# Nanobody variants against a Geobacteraceae DUF4440 domain-containing protein

A phenylalanine in a target loop sits at the centre of this site, with helical residues on one side and strands on the other. The target is a DUF4440 domain-containing protein from Geobacteraceae, and the binder is a 117-residue nanobody. All structures and binding outcomes here are computed, not measured.

Target sequence: MKRAVFCLLILIIAGCGGSEADRQAVTAVAVKRQQALNSKDIALYISLLSGDYQDKGKNLAAKKAELEATFNAFDRLDYRFSDPRVDIKGDRATISGDYVLRVTTKGKDLSLEGKEHILLKKEHGGWKIIGGL

Starting nanobody: QVQLVESGGGLVQPGGSLRLSCAASRSISPTSEMGWYRQAPGKERESVASHLTDEFINYADSVKGRFTISRDNAKNTVYLQMNSLKPEDTAVYYCTTRSKETGRRSWGQGTQVTVSS

The two are predicted to dock like this:
Amino acid sequence: MKRAVFCLLILIIAGCGGSEADRQAVTAVAVKRQQALNSKDIALYISLLSGDYQDKGKNLAAKKAELEATFNAFDRLDYRFSDPRVDIKGDRATISGDYVLRVTTKGKDLSLEGKEHILLKKEHGGWKIIGGL
Amino acid sequence: QVQLVESGGGLVQPGGSLRLSCAASRSISPTSEMGWYRQAPGKERESVASHLTDEFINYADSVKGRFTISRDNAKNTVYLQMNSLKPEDTAVYYCTTRSKETGRRSWGQGTQVTVSS
């Protein structure tokens, strides 16, 4: 009886380990990106991007410069990404969804809505953003 | 009051390209939102592209991958590069910005884009 329970526990762990681990890891990238935006954390944000990031004619260094300019432009950012949809196919993934952004400058607020379609690839160091930013 | 003047519209064949420009009559804060809307005959005006910063750019799904918004704050100008144009892109295109002081949106007069063989 205890050995049968032990075997069932192993089976449950094995059944949950594969695609669920990848889904959790990809979702964690979106959560960390939201955290980085809301705390103006350049290092955290850039750590989520592939070193080979290339999209819309912009590489990692260009994305870092754009992020720095955005963080310097506003006193506060309040970014909320809701209802994320994660699609995983092999070593590639997408995260899609809607966001609301409130920015504050000199005591004035501006709100806007947008859509995310973020491209990821599973690399040696984990899932990294390769485009869509 | 800011005045916005669009230019670069015209008649183009399907698959062609156009570049719209919008010049503001005075300095626009680099932290103000600027964008493009369009209105086809018999349809409601719809958002095409918006720019808050280079980190926060948005496109309508129907134009993503074909249109590119860019902004030159030194020239108080926003651009819309339109590639791979389709007949359904035919519309009057309006430049817009939102005042940080009042939250009110300003509009240009519009420029006609016609995509037809």
């Amino acid at each position: 009886m205890k050995r049968a329970v032990f075997c069932l526990l192993i089976l449950i762990i094995a059944g949950c380990g594969g695609s669920e681990a990848d889904r959790q890891a990809v979702t964690a990238v979106a959560v960390k990106r939201q955290q980085a935006l809301n705390s103006k954390d350049i290092a955290l944000y850039i750590s989520l991007l592939s070193g080979d990031y290339q999209d819309k004619g912009k590489n990692l260094a260009a994305k870092k410069a754009e992020l720095e300019a955005t963080f310097n432009a506003f006193d506060r950012l309040d970014y909320r990404f809701s209802d994320p949809r994660v699609d995983i196919k092999g070593d590639r993934a997408t995260i899609s969804g809607d966001y609301v952004l409130r920015v504050t400058t000199k005591g004035k607020d501006l709100s806007l809505e947008g859509k995310e379609h973020i491209l990821l690839k599973k690399e040696h160091g984990g899932w990294k953003i390769i485009g869509g930013l | 009051q800011v005045q916005l003047v669009e230019s670069g519209g015209g008649l183009v064949q399907p698959g062609g390209s156009l570049r719209l420009s919008c010049a503001a009559s005075r300095s626009i804060s680099p932290t103000s939102e600027m964008g493009w809307y369009r209105q086809a005959p018999g349809k409601e005006r719809e958002s095409v592209a918006s720019h808050l910063t280079d980190e926060f750019i948005n496109y309508a799904d129907s134009v993503k991958g074909r249109f590119t918004i860019s902004r030159d704050n030194a020239k108080n100008t926003v651009y819309l590069q339109m590639n791979s144009l389709k007949p359904e892109d035919t519309a009057v295109y309006y430049c817009t910005t939102r005042s940080k002081e009042t939250g009110r949106r300003s509009w240009g007069q519009g420029t006609q884009v016609t995509v037809s063989s």

Numbering is sequential along each chain. Changed residues always belong to the nanobody, and the partners they contact belong to the target. Each mutant is compared with the parent sequence, the best design up to that point.

Initially, the nanobody's Thr31 (CDR1), Leu52 and Thr53 (CDR2) surround that phenylalanine, target Phe74. Nanobody Phe56 lies among target Leu37, Thr70, Leu77, Tyr79, Tyr99 and Leu101, while CDR3 meets the strands.

## Proline in place of Thr31, serine in place of Gly103

Thr31 rests against Ala73 and Phe74, while Gly103 in CDR3 has no stable partner. Predicted affinity increases, and this mutant becomes the parent sequence. Pro31 keeps Phe74 and trades Ala73 for Val103, Lys108 and Leu110, and nanobody Lys100 shifts from Thr105 to Lys108. Ser103 has no lasting contact, so proline's nonpolar ring is the likelier contributor.

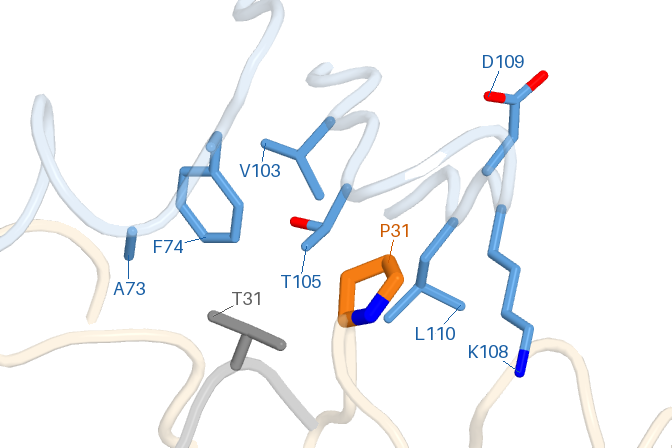
Proline in place of Thr31 near target Phe74, Val103 and Leu110, with the old side chain gray, the new one orange and target residues blue. The close-ups each come from a single predicted structure, whose polar contacts are dashed; a bond that most other predictions lack is treated as absent in the text.

## Arginine in place of Pro30, serine in place of Arg98

Pro30 in CDR1 grazes Thr105 and Lys108. Arg98 in CDR3 lies against Leu110 and hydrogen-bonds to the Ser111 backbone. The modelled interface deteriorates sharply. Arg30 finds no regular partner, and Ser98 only brushes Leu110, probably being too short to replace arginine's packing and hydrogen bond.

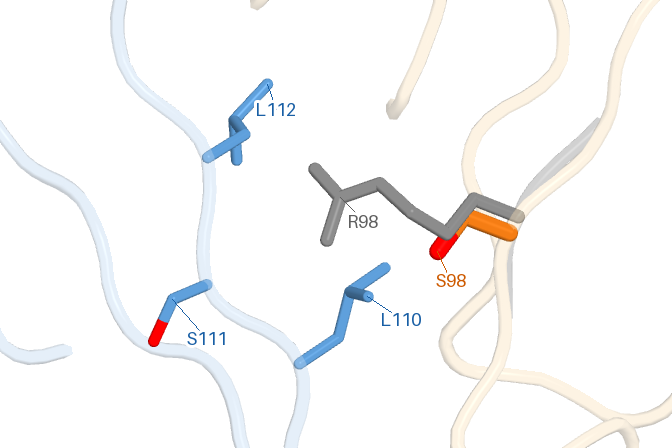
Serine in place of Arg98, beside target Leu110, Ser111 and Leu112.

## Threonine in place of Pro30, proline in place of Asp54, aspartate in place of Glu55, isoleucine in place of Lys100

Pro30 is marginal, and Lys100 contacts Lys108. In CDR2, Asp54 and Glu55 both lie near the like-charged Glu66. Glu55 also forms salt bridges with Arg33 and Lys63, hydrogen-bonds to Tyr45 and touches Leu67 and Thr70.

The calculation favors this mutant, which becomes the parent sequence for the following comparisons. Ile100 spreads across Phe74, Val103 to Thr105 and Lys108 to Leu110, while nanobody Pro31 gives up Val103, Lys108 and Leu110. Pro54 meets Glu66 without a charge. Asp55 loses Arg33 and Tyr45, keeps Lys63 and Leu67, and hydrogen-bonds to Thr70. Thr30 makes no persistent contact. Broader packing and less repulsion are plausible causes, but neither is isolated.

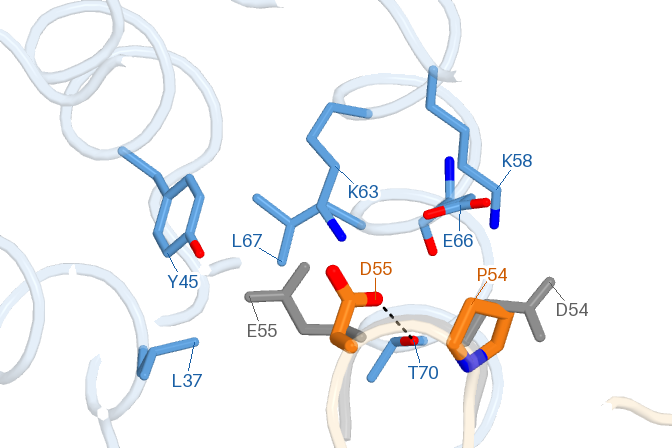
Aspartate in place of Glu55 and proline in place of Asp54, near target Lys63, Glu66, Leu67 and Thr70.

## Isoleucine in place of Leu52, lysine in place of Ser99

Leu52 fits against Phe74, Val103 and Leu112, while Ser99 in CDR3 skims Leu110. The pair is predicted to weaken binding greatly. Ile52 retains only Leu112, and Lys99 has no stable partner. Isoleucine branches closer to the backbone than leucine, so shape may matter here as well as hydrophobicity.

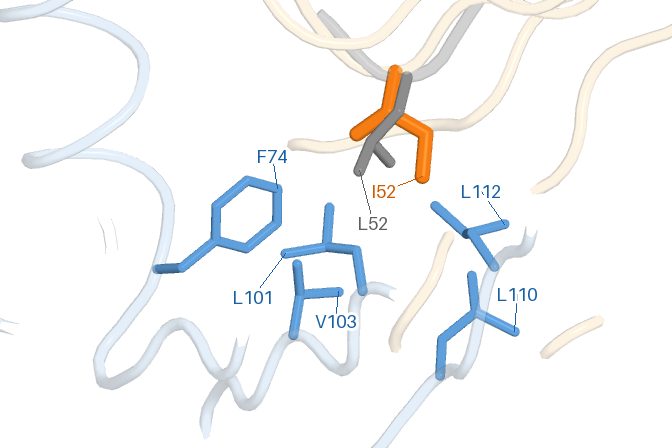
Isoleucine in place of Leu52, among target Phe74, Val103 and Leu112.

## Glycine in place of Leu52, valine in place of Asp55, methionine in place of Arg98, glutamine in place of Ile100

Leu52 and Ile100 contact Phe74, Asp55 pairs with Lys63, and Arg98 bonds to Ser111. This mutant ranks far worse and yields no reliable binding geometry. Removing nonpolar and polar contacts together may leave too little to position the loops.

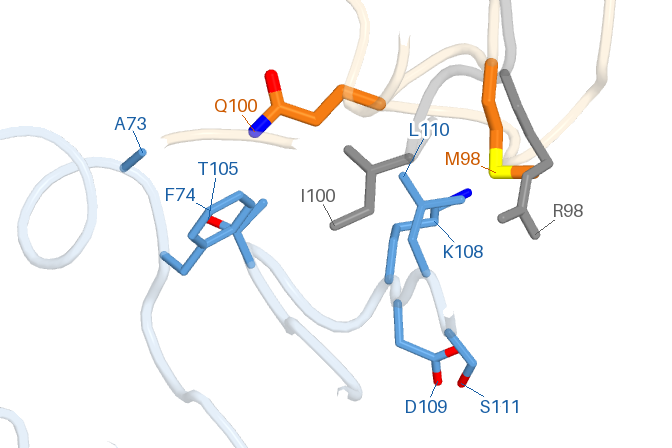
Glutamine in place of Ile100 and methionine in place of Arg98, laid onto the earlier pose near target Phe74, Leu110 and Ser111.

## Serine in place of Pro54, tyrosine in place of Asn58, leucine in place of Ser99 and Ile100

Asn58 in CDR2 touches Gly114 and hydrogen-bonds to Tyr99 and the Lys115 backbone. Pro54 meets Glu66, Ser99 skims Leu110, and Ile100 covers the strands. Predicted affinity decreases steeply. Tyr58 loses both hydrogen bonds, Ser54 makes only faint contact and Leu99 nothing stable, and Leu100 keeps just Phe74, Thr105 and Leu110. Tyrosine is probably too bulky to substitute for the small amide.

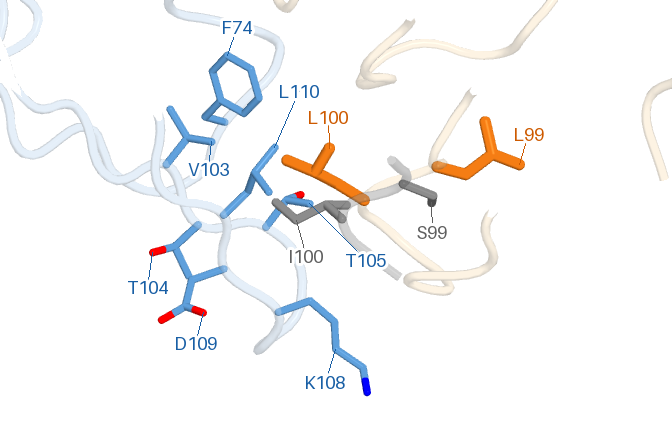
Leucine in place of Ile100 and Ser99, near target Phe74, Thr105 and Leu110.

## Asparagine in place of Asp55, lysine in place of Arg98

Asp55 bridges to Lys63, and Arg98 bonds to the Ser111 backbone. The mutant is disfavored by the calculation. Asn55 hydrogen-bonds to Thr70 and the Leu67 backbone but cannot form the salt bridge. Lys98 keeps Leu110 but loses Ser111, suggesting that positive charge alone does not replace arginine's guanidinium group.

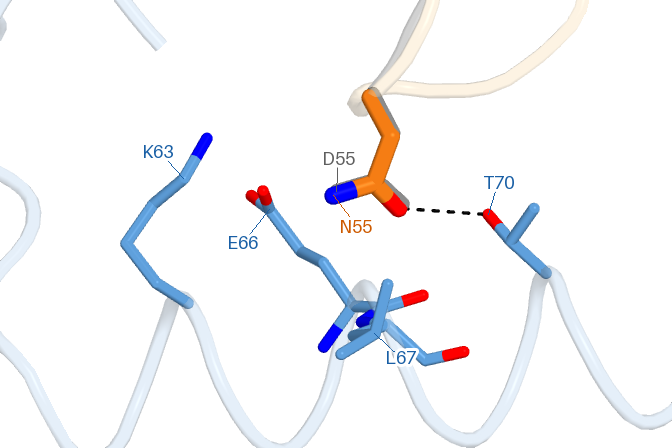
Asparagine in place of Asp55, beside target Lys63, Glu66, Leu67 and Thr70.

## Phenylalanine in place of Glu33, asparagine in place of Asp55, methionine in place of Phe56 and Ile100

Glu33 in CDR1 grazes Leu110 and Leu112. Asp55 pairs with Lys63, Phe56 occupies the pocket around Leu77 and Tyr79, and Ile100 covers the strands. The modelled interface deteriorates severely, leaving the nanobody's placement uncertain. Flexible methionine may fill the pocket less well than a ring, although any of the changes could contribute.

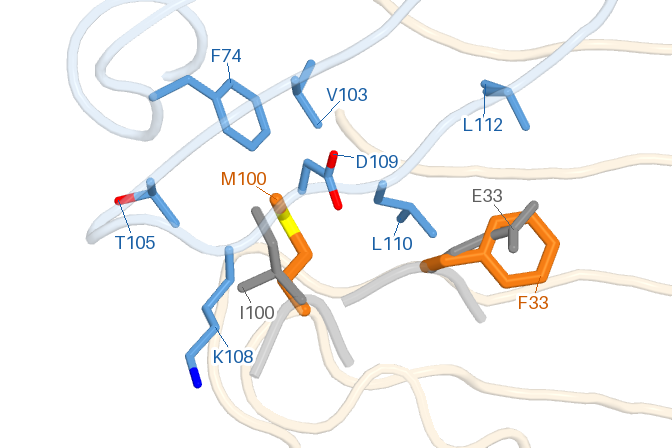
Methionine in place of Ile100 and phenylalanine in place of Glu33, near target Phe74, Leu110 and Leu112.

## Aspartate in place of Ser32, leucine in place of Asp55, glutamine in place of Ile100, methionine in place of Glu101

Ser32 in CDR1 has no stable partner, and Glu101 in CDR3 brushes Lys108. Asp55 meets Lys63 and Thr70, and Ile100 spans Phe74 and the strands. Predicted affinity decreases. Leu55 merely touches Thr70, Asp32 and Met101 add little, and nanobody Pro31 loses Phe74. Gln100 keeps Phe74 and hydrogen-bonds to the Val103 and Lys108 backbones, apparently without offsetting the losses.

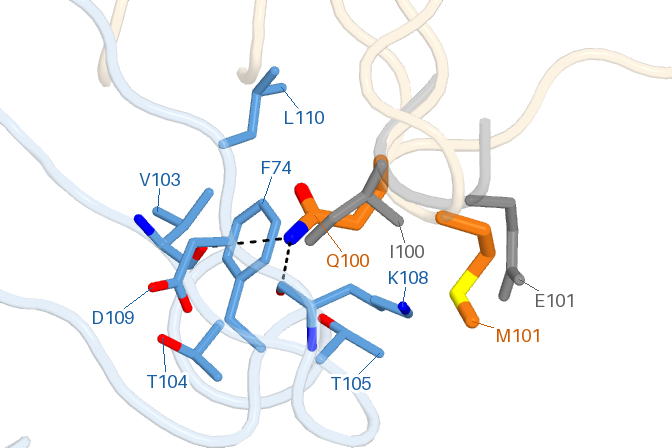
Glutamine in place of Ile100 and methionine in place of Glu101, near target Phe74, Val103 and Lys108.

## Histidine in place of Pro54, tyrosine in place of Ile100

Pro54 rests on Glu66, and Ile100 reaches from Phe74 to Leu110. The calculation strongly disfavors this pair. His54 still meets Glu66 and nanobody Glu33 gains Leu112, but Tyr100 retains only Thr105 and Lys108. Its ring may be too large for the space isoleucine occupies.

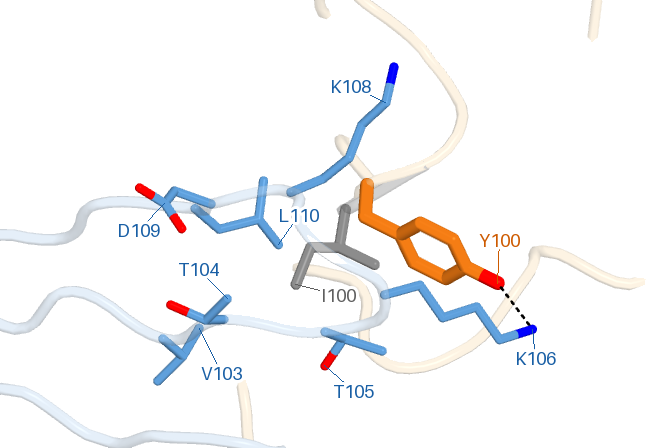
Tyrosine in place of Ile100, beside target Thr105, Lys108 and Leu110.

## Isoleucine in place of Pro31, asparagine in place of Thr53, valine in place of Arg98, glutamine in place of Ile100

Pro31 now touches Phe74 and Thr105, while Thr53 contacts Phe74 and hydrogen-bonds to Thr70. Arg98 bonds to Ser111, and Ile100 covers the strands. The mutant ranks much worse. Ile31 loses Thr105, Asn53 loses Phe74, Val98 loses Ser111, and Gln100 trades most packing for backbone hydrogen bonds. Nanobody Asp55 and Phe56 also shed helix contacts, suggesting that CDR2 loosens.

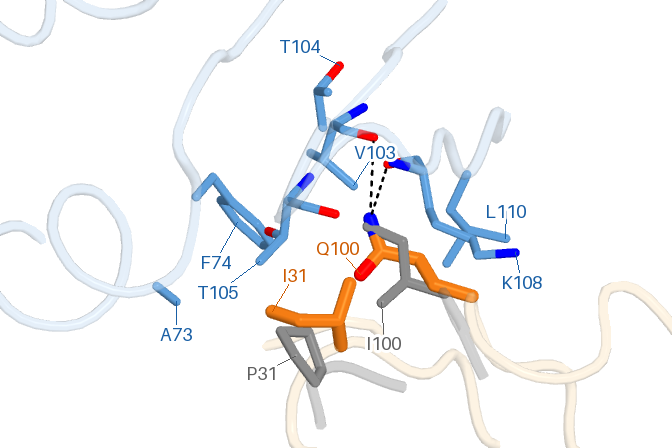
Glutamine in place of Ile100 and isoleucine in place of Pro31, near target Phe74, Val103 and Lys108.

## Glycine in place of Thr53, methionine in place of Ile100

Thr53 bonds to Thr70, and both residues touch Phe74. These changes are predicted to weaken binding substantially. Gly53 has no lasting contact, Met100 keeps the strands but misses Phe74, and nanobody Phe56 loses Leu37. Reduced coverage of Phe74 and the missing hydrogen bond are likely causes.

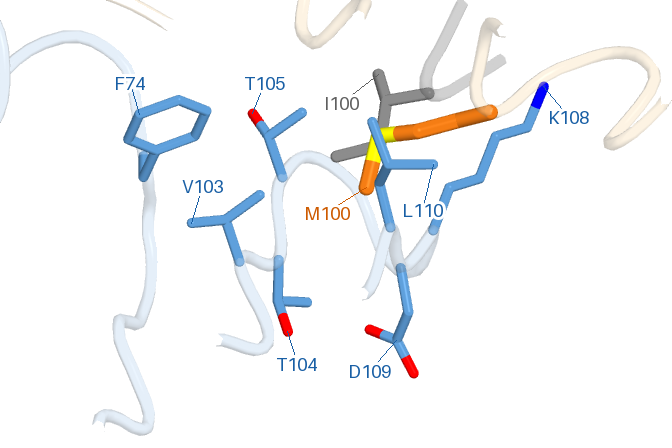
Methionine in place of Ile100, near target Phe74, Val103 and Leu110.

## Threonine in place of Pro31 and Leu52, glutamate in place of Pro54, glycine in place of Asn58

Pro31 and Leu52 contact Phe74, Pro54 meets Glu66, and Asn58 bonds to Tyr99 and Lys115. Predicted affinity decreases sharply, and no dependable complex emerges. Thr31 and an acidic residue 54 both occur in the starting nanobody, so suspicion falls more on positions 52 and 58.

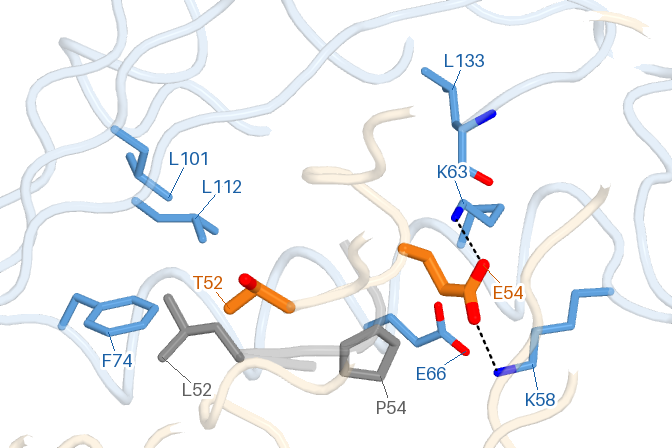
Glutamate in place of Pro54 and threonine in place of Leu52, near target Glu66, Phe74 and Leu112.

## Tyrosine in place of Thr53, asparagine in place of Asp55 and Ser99, glutamine in place of Glu101

Thr53 and Asp55 hydrogen-bond to Thr70, while Ser99 and Glu101 graze Leu110 and Lys108, respectively. This mutant is heavily disfavored by the calculation, which cannot place it with confidence. Tyrosine may crowd the space beside Thr70 and Phe74, but no contacts are available to confirm this.

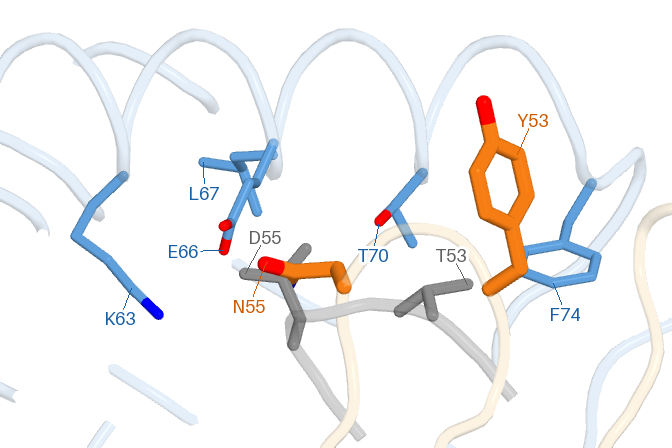
Asparagine in place of Asp55 and tyrosine in place of Thr53, near target Lys63, Thr70 and Phe74.

## Threonine in place of Pro31, aspartate in place of Pro54, alanine in place of Asp55, serine in place of Ile100

Pro31 and Ile100 touch Phe74 and Thr105, Pro54 meets Glu66, and Asp55 pairs with Lys63. Predicted affinity is essentially unchanged, and the parent sequence stays. Thr31 contacts Ala73 and Phe74, Asp54 and Ala55 meet Glu66, Ser100 keeps Lys108 to Leu110, and nanobody Glu33 gains Leu112. The contacts do not explain why losing the salt bridge and much packing costs so little.

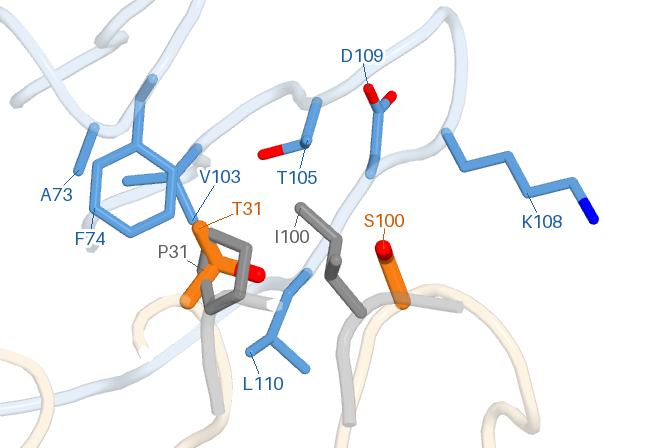
Serine in place of Ile100 and threonine in place of Pro31, near target Ala73, Phe74 and Leu110.

## Asparagine in place of Leu52, tyrosine in place of Phe56, glutamate in place of Ser99, phenylalanine in place of Ile100

Leu52 and Ile100 contact Phe74 and Val103, Phe56 fills its pocket, and Ser99 skims Leu110. The mutant ranks far worse, with no trustworthy docked arrangement. Polar groups at positions 52 and 56 may be costly to bury, and the ring at 100 may fit poorly.

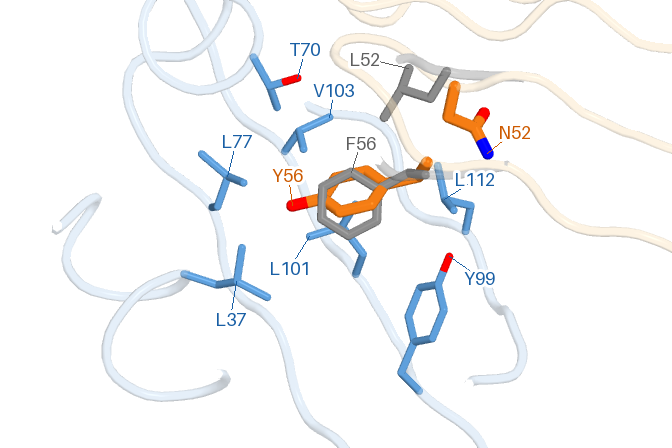
Tyrosine in place of Phe56 and asparagine in place of Leu52, laid onto the earlier pose near target Leu77, Tyr99 and Leu112.

## The resulting nanobody

The best design comes from the third mutant and carries Thr30, Pro31, Pro54, Asp55, Ile100 and Ser103. It ranks far better than the start, with a confidently predicted interface.

Final sequence: QVQLVESGGGLVQPGGSLRLSCAASRSISTPSEMGWYRQAPGKERESVASHLTPDFINYADSVKGRFTISRDNAKNTVYLQMNSLKPEDTAVYYCTTRSIETSRRSWGQGTQVTVSS

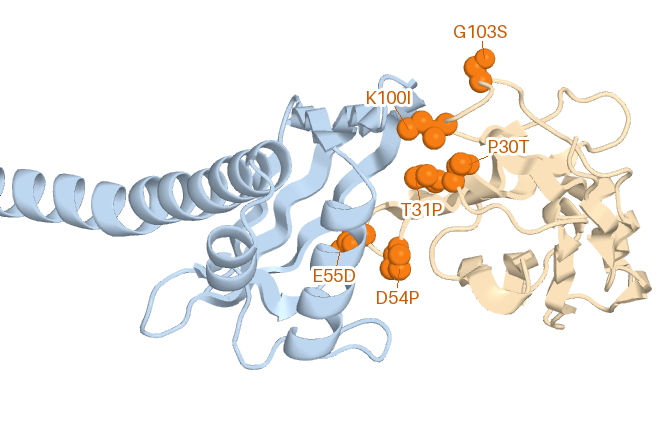
The whole final complex, with the target pale blue, the nanobody pale orange and side chains that differ from the start as orange spheres.

## What the predictions favor

The predictions favor a CDR2 core with leucine at 52 against target Phe74, Val103 and Leu112, and phenylalanine at 56 in the aromatic and aliphatic pocket. They also favor three hydrogen-bonding side chains: threonine at 53 for target Thr70, asparagine at 58 for target Tyr99 and Lys115, and arginine at 98 for the target Ser111 backbone. Every mutant altering one of these five nanobody positions ranks worse, although none is changed alone.

Around this core, the best design uses proline at 31 near target Phe74, uncharged proline at 54 beside target Glu66, aspartate at 55 for target Lys63, and isoleucine at 100 across the strands. These preferences are softer, since one mutant replaces all four with little predicted effect. The calculations argue against shrinking the core side chains, adding polarity at 52 or 56, and placing bulky rings at 53, 58 or 100.